# Mutating a nanobody against a histidine kinase/HSP90-like ATPase domain

The target is a histidine kinase/HSP90-like ATPase domain-containing protein from Eubacteriales.

Target sequence: MNRMSLTVPASDEWGLVVRTSLGAVGVMANLSLDVIDDLRSAVEEAFDLVTHQERLVEKVTLSCKIEDGLIHIILEAQRAPDAQACDLMDPEVAQLIIGTLVTEVKLEGDQCGIYTVKMSLPTGA

Starting nanobody, numbered sequentially along the chain: QVQLQESGGGLVQAGGSLRLSCAVSGIDFDRAFPYWYRQAPGKQRELVAIINYRGYALYADSAKGRFTISRDNTKNTVYLQMDNLKPEDTAVYYCNAYRRGREYWGQGTQVTVSS

Co-folded model of the target and the binder:
Amino acid sequence: MNRMSLTVPASDEWGLVVRTSLGAVGVMANLSLDVIDDLRSAVEEAFDLVTHQERLVEKVTLSCKIEDGLIHIILEAQRAPDAQACDLMDPEVAQLIIGTLVTEVKLEGDQCGIYTVKMSLPTGA
Amino acid sequence: QVQLQESGGGLVQAGGSLRLSCAVSGIDFDRAFPYWYRQAPGKQRELVAIINYRGYALYADSAKGRFTISRDNTKNTVYLQMDNLKPEDTAVYYCNAYRRGREYWGQGTQVTVSS
């Protein structure tokens, strides 16, 4: 019910659409402007994280739901079919940075990079 | 061109203090995430501290209670205050910044803690 999903091309200009959409969700969830700014920064970092991996990323899907006083956000990369060998980037700094902006963050990845970022934070009301 | 210039390293006796500074240019420092790594001889680099643009800081367990990261956005500078230094704190300390999925590294400054 309180859910939305948005799929965009994996490019910087479409990352703006993702950030702007979450700004609107933040308003709907009664977040303060400072918290909305932090949420947009976290999503900006997450979008860059999933799109700057070794496998080609074609699209990014943003999923949001509001449940039990929490906003749950998932950012997922749709990666091109590929059998390329990769070495995993160390996501430590990105995990810590996003974790300073939201209440909880979890990263899912493989040897080619991070393909899913899950985040949550409380609603304003 | 992003530039990170460290200063304040040197030799200090155990129990002493040092303050490292890092001037950052070429990125939007107000929205950047400065942090400090260190690397002791023969060891892997380890994160020491990171600070977000609101001043919210995270520390490695080895640094908690002894080190303080801070930032001055009017000077585009991040600091690491190191107190109660121990010989095991001897390392090259690297200033770093993260912005929009990119990490930028300084050249490093040597900190040596003698007994």

Every structure and outcome here is a computed prediction, and none comes from a measurement.

## Step 1: CDR3

The binder is modified by G to V at position 101, and its predicted affinity for the target rises. The glycine offers only a backbone hydrogen bond to the target's E45. Valine gives that up and packs against target residues D48, L49 and H52, so its branched side chain probably covers surface that glycine leaves bare. Nearby, binder R100 gains a salt bridge to target D12, although binder R31 loses its links to target D37 and S41. This variant becomes the current lead.

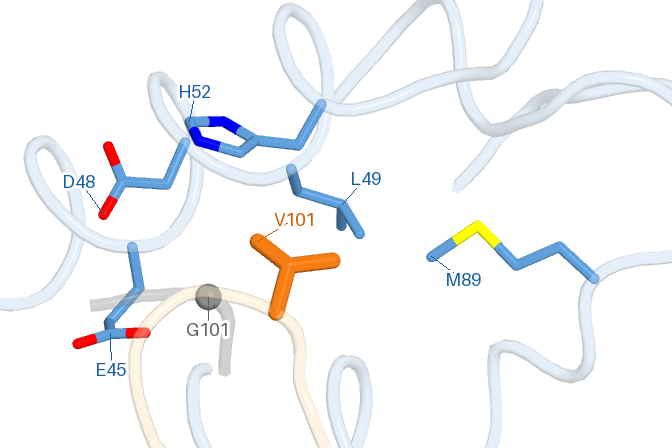
G to V at position 101 near target E45, D48, L49 and H52, with the old residue in gray, the new one in orange and the target's residues in blue. Dashes in these pictures mark polar contacts in a single prediction; the text goes by what most predictions agree on, which may be fewer bonds.

## Step 2: CDR2

If the current lead takes Y to F at position 53 and A to T at position 57, it is expected to bind less strongly. Phenylalanine still rests against the target's S41 and L101, but it lacks the hydroxyl that hydrogen-bonds to D38 and S41. Position 57 has no stable contact with either side chain. The missing hydroxyl is the likelier cause, though the two mutations are not tested separately. Neither is kept.

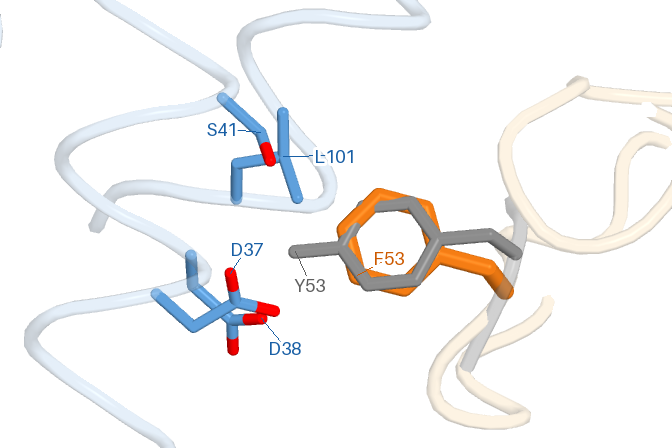
Y to F at position 53, beside target D38, S41 and L101.

## Step 3: CDR3

Under Y to Q at position 98, the modelled interface becomes weaker. The tyrosine lies across V93, A94 and I97, a nonpolar patch on a target helix, whereas glutamine reaches only I97. The hydrogen bond from binder Y37 to target E92 also goes, as does the contact between binder E103 and target V93. A flexible amide seems a poor substitute for a broad ring here, and Y98 stays.

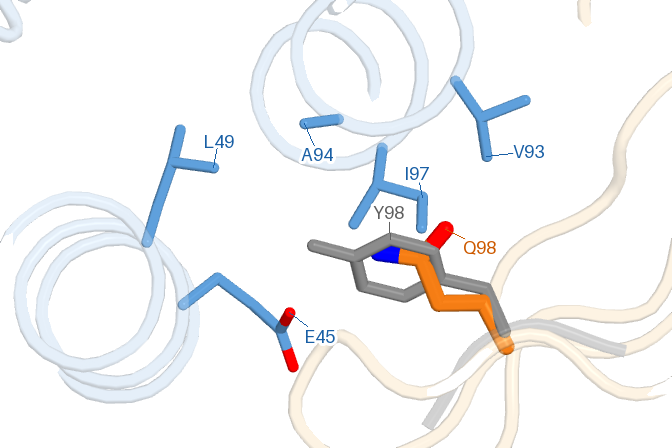
Y to Q at position 98, with target V93, A94 and I97.

## Step 4: CDR2

The model says that Y to F at position 56, together with L to I at position 58, leaves the interface about as strong as before. Both positions still touch the target's T100, and the isoleucine also reaches L96. These conservative swaps preserve nonpolar contact, which probably explains the similar result. The current lead is unchanged.

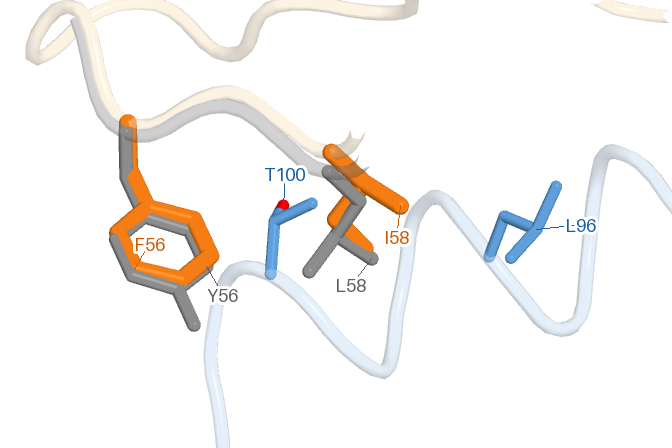
Y to F at position 56 and L to I at position 58, next to target L96 and T100.

## Step 5: CDR2

Y to R at position 53 and Y to G at position 56 give a better predicted binder. Position 53 trades its contacts with the target's D38, S41 and L101 for salt bridges to E44 and E45. A long, positive side chain is a natural partner for these neighboring glutamates.

Glycine at 56 gives up the contact with target T100. Meanwhile, binder L58 shifts from target T100 to L96, and binder N52 picks up target L101. The salt bridges are an appealing explanation, but the gain belongs to the pair of mutations. Both enter the current lead.

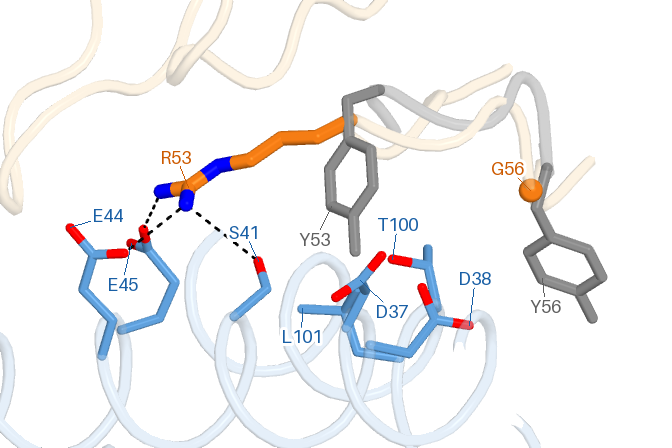
Y to R at position 53 and Y to G at position 56, with target D38, S41, E44, E45 and T100.

## Step 6: CDR2 and CDR3

With R to Y at position 54 and R to M at position 99, predicted affinity goes sharply down. The model cannot place this variant reliably, so there are no new contacts to interpret. In the current lead, R54 forms salt bridges with the target's D34 and D38, while R99 only grazes target E44. Removing two positive charges from a binder facing so much acidic surface plausibly does the damage. Both arginines stay.

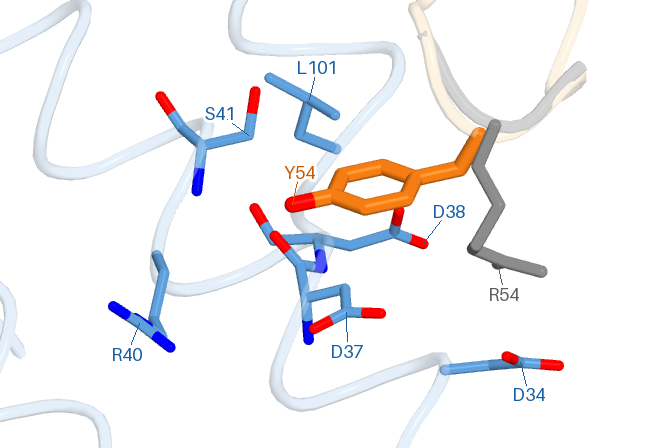
R to Y at position 54, overlaid on the earlier design's pose near target D34, D37 and D38.

## Step 7: CDR2 and CDR3

The binder receives I to N at position 50, L to I at position 58 and Y to I at position 98, and its computed affinity falls steeply. No trustworthy binding pose emerges. All three original residues rest on the same target helix: I50 on I97, L58 on L96, and Y98 on V93, A94 and I97.

Isoleucine at 58 is tolerated in step 4, in a different background. Suspicion therefore falls more on the polar asparagine and the lost ring, without singling out either. All three mutations are dropped.

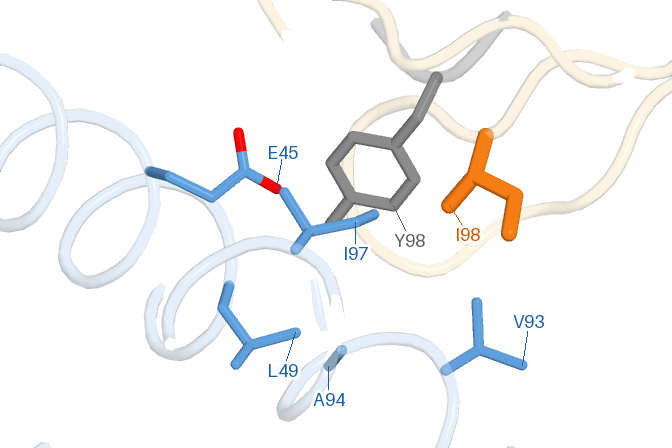
Y to I at position 98, with target V93, A94 and I97.

## Step 8: CDR1 and CDR3

If the current lead takes F to Y at position 33, R to K at position 100 and R to V at position 102, it is predicted to bind more strongly. Tyrosine keeps the ring against the target's E45 and I97 and adds a hydrogen bond to E45, while losing touch with L101. That suits a spot where acidic and nonpolar surfaces meet.

The lysine merely brushes target D12, D48 and H52, where arginine has salt bridges to the two aspartates. Position 102 has no lasting contact before or after, and binder R54 gains contact with target D37. The new hydroxyl may drive the improvement, but no variant isolates it. All three mutations are carried forward.

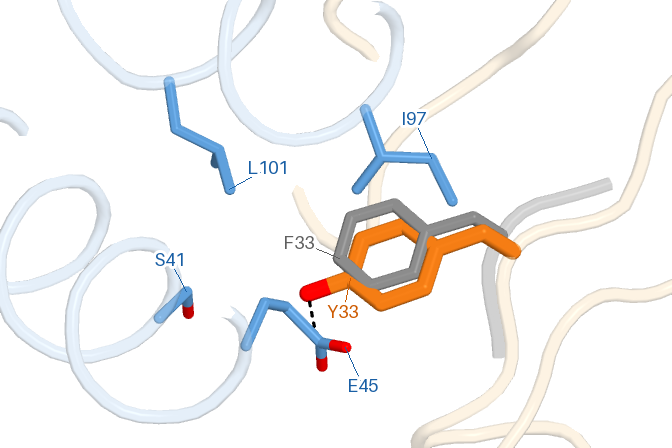
F to Y at position 33, among target S41, E45, I97 and L101.

## Step 9: CDR1

Under Y to R at position 35, the predicted interface becomes much weaker. Both side chains touch the target's V93, but with arginine present, binder L58 loses target L96 and binder Y98 loses target A94. A charged group beside this nonpolar patch probably unsettles the packing around it. Y35 stays.

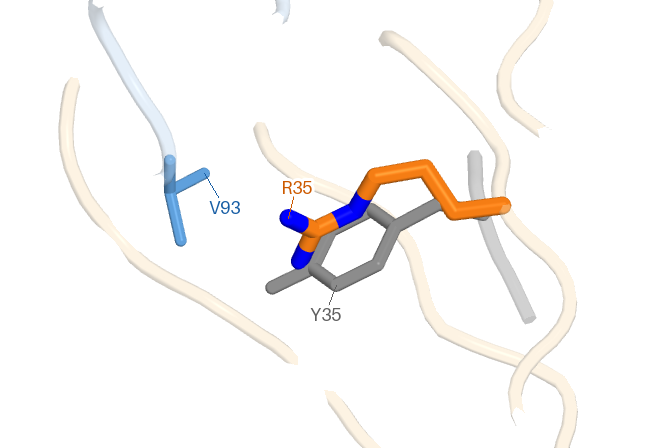
Y to R at position 35, next to target V93.

## Step 10: CDR2 and CDR3

The model says that L to F at position 58, combined with K to Y at position 100, greatly weakens the interface. Phenylalanine still meets the target's L96, and the tyrosine only skims D48. Elsewhere, binder R53 loses its salt bridge to target E45 while gaining a hydrogen bond to S41, and binder R54 packs less extensively on the target's aspartates.

The bulkier ring at 58 may displace CDR2, or the lost charge at 100 may matter. The pair is discarded.

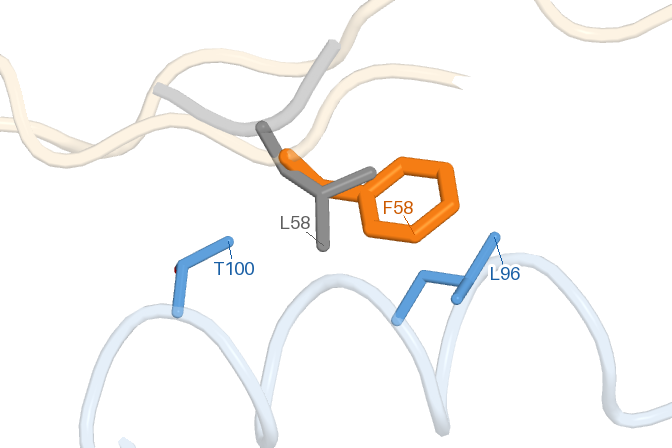
L to F at position 58, with target L96 and T100.

## Step 11: CDR2 and CDR3

L to Q at position 58 and R to H at position 99 make a far worse predicted binder. Glutamine sits against the target's T100 rather than L96, and histidine loses arginine's faint contact with target E44. Giving up a leucine-to-leucine contact and a positive charge could both hurt, but these small contact changes do not fully explain so large a drop. The current lead stands.

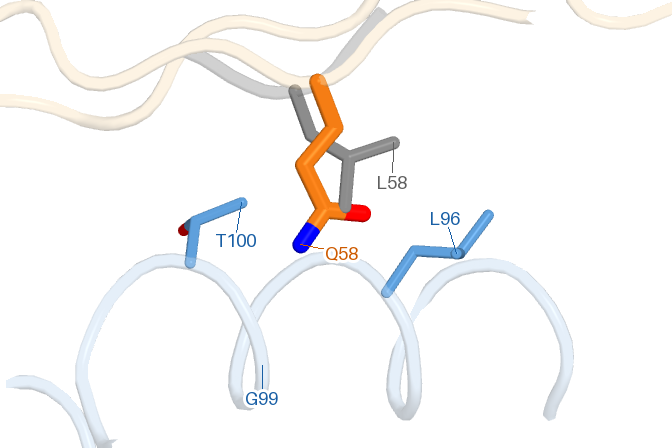
L to Q at position 58, near target L96 and T100.

## Step 12: CDR1 and CDR3

With Y to R at position 33 and R to K at position 99, expected affinity drops sharply. The model finds no dependable placement for the binder. Arginine at 33 could in principle pair with the target's E45, but it removes the ring that covers both E45 and I97. That looks more disruptive than the charge-preserving swap at 99, although every variant so far that replaces R99 does badly. Neither mutation is kept.

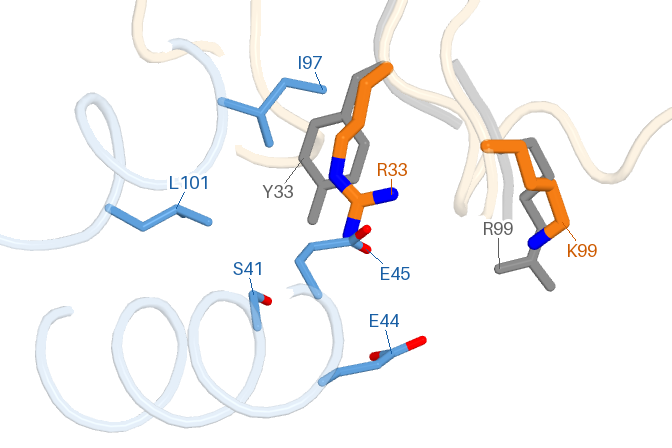
Y to R at position 33 and R to K at position 99, overlaid on the earlier design's pose near target E44, E45 and I97.

## Step 13: CDR3

The binder is modified by V to A at position 101, and its modelled affinity falls. Alanine still touches the target's H52 but no longer reaches D48 or L49. Together with step 1, this suggests that valine's extra bulk fills the site better than glycine or alanine can. V101 stays.

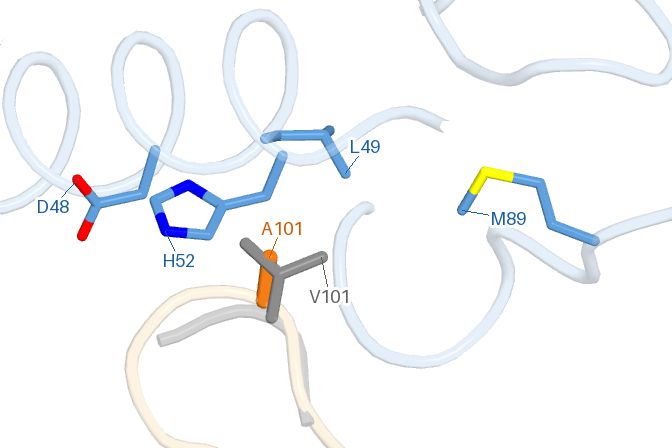
V to A at position 101, with target D48, L49 and H52.

## Step 14: CDR1 and CDR2

If the current lead takes Y to G at position 33 and R to D at position 53, it is expected to bind far less strongly. The prediction yields no reliable pose. Glycine removes the ring and hydroxyl that engage the target's E45 and I97, while aspartate puts a negative charge where arginine pairs with E44 and E45. Either lost packing or repulsion could be responsible, and both mutations are dropped.

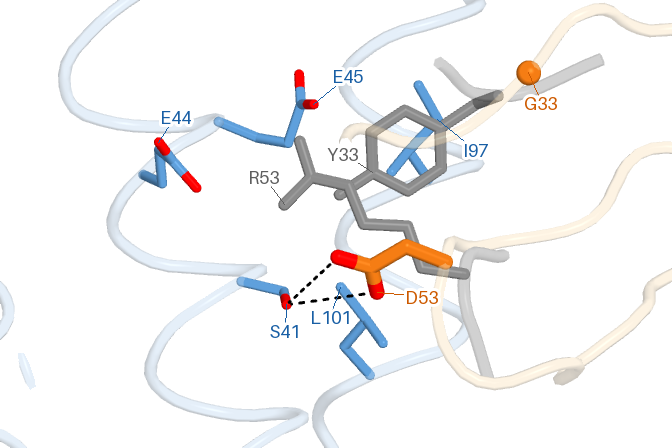
Y to G at position 33 and R to D at position 53, near target E44, E45 and I97.

## Step 15: CDR3

Under Y to L at position 98, the computed interface becomes much weaker. Leucine touches the same target residues, V93, A94 and I97, so the local contacts do not explain the loss. Further away, binder Y33 loses its hydrogen bond to target E45 and binder R54 loses contact with target D37.

Since glutamine also does worse here, tyrosine's size and flat shape may help seat the whole binder in a way that hydrophobicity alone cannot. Y98 is retained.

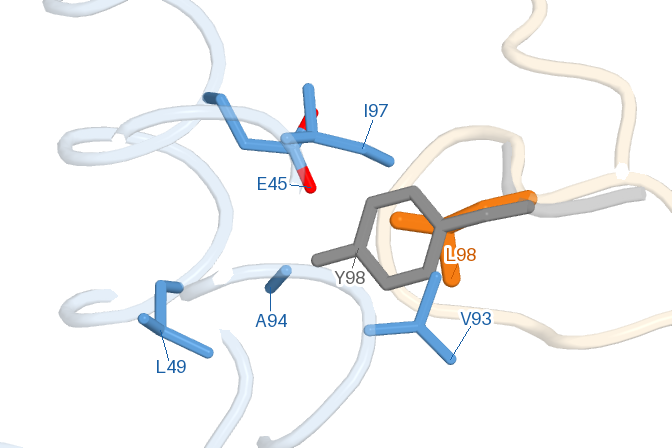
Y to L at position 98, against target V93, A94 and I97.

## Step 16: CDR2

The model says that R to D at position 54 weakens the interface. Arginine lies along the target's D34, D37 and D38, with salt bridges to D34 and D38. Aspartate loses these contacts and brings its own negative charge close to D38. This single mutation supports the idea that the acidic cluster prefers a positive partner. R54 stays.

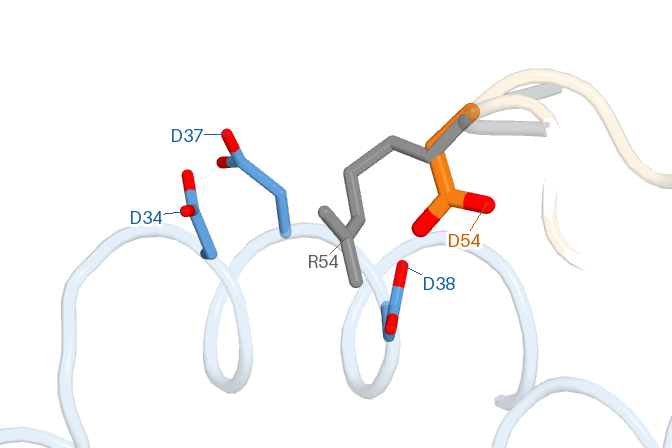
R to D at position 54, facing target D34, D37 and D38.

## The best design

The best design is the one from step 8, which also carries the mutations from steps 1 and 5. It is predicted to bind far better than the starting nanobody, and its interface is modelled with confidence.

Final sequence: QVQLQESGGGLVQAGGSLRLSCAVSGIDFDRAYPYWYRQAPGKQRELVAIINRRGGALYADSAKGRFTISRDNTKNTVYLQMDNLKPEDTAVYYCNAYRKVVEYWGQGTQVTVSS

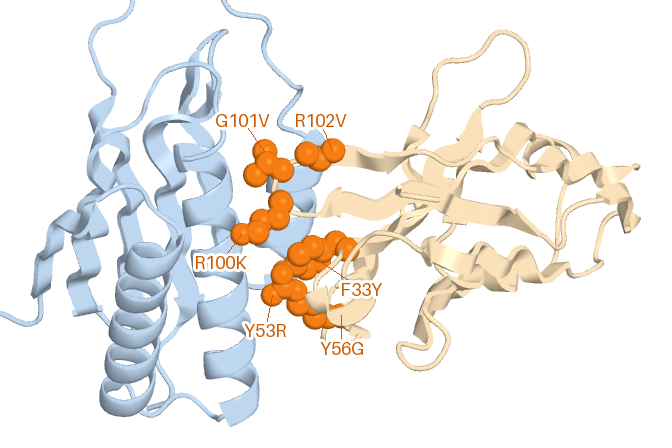
The whole final complex, with the target in pale blue, the binder in pale orange and the side chains that differ from the start as orange spheres.

## What this target wants from a binder

The predictions favor positive side chains along the target's acidic face, with binder R54 at D34 and D38, and binder R53 and R31 at E44. R53 also reaches target E45, where binder Y33 supplies a hydrogen bond while its ring covers target I97.

On the target's nonpolar patch of V93, A94, L96 and I97, they favor tyrosines at binder positions 35 and 98 and aliphatic residues at 50 and 58. Around its edges, binder Y37 and N52 hydrogen-bond to target E92 and T100. At binder position 101, valine suits the target's D48, L49 and H52 better than smaller residues do.

The predictions argue against aspartate facing the acidic cluster, arginine at binder position 35, and trading the ring at 98 for glutamine or leucine. Losing the ring at 33, putting polar residues at 50 or 58, and replacing R99 also look risky, though that evidence comes only from combined mutations.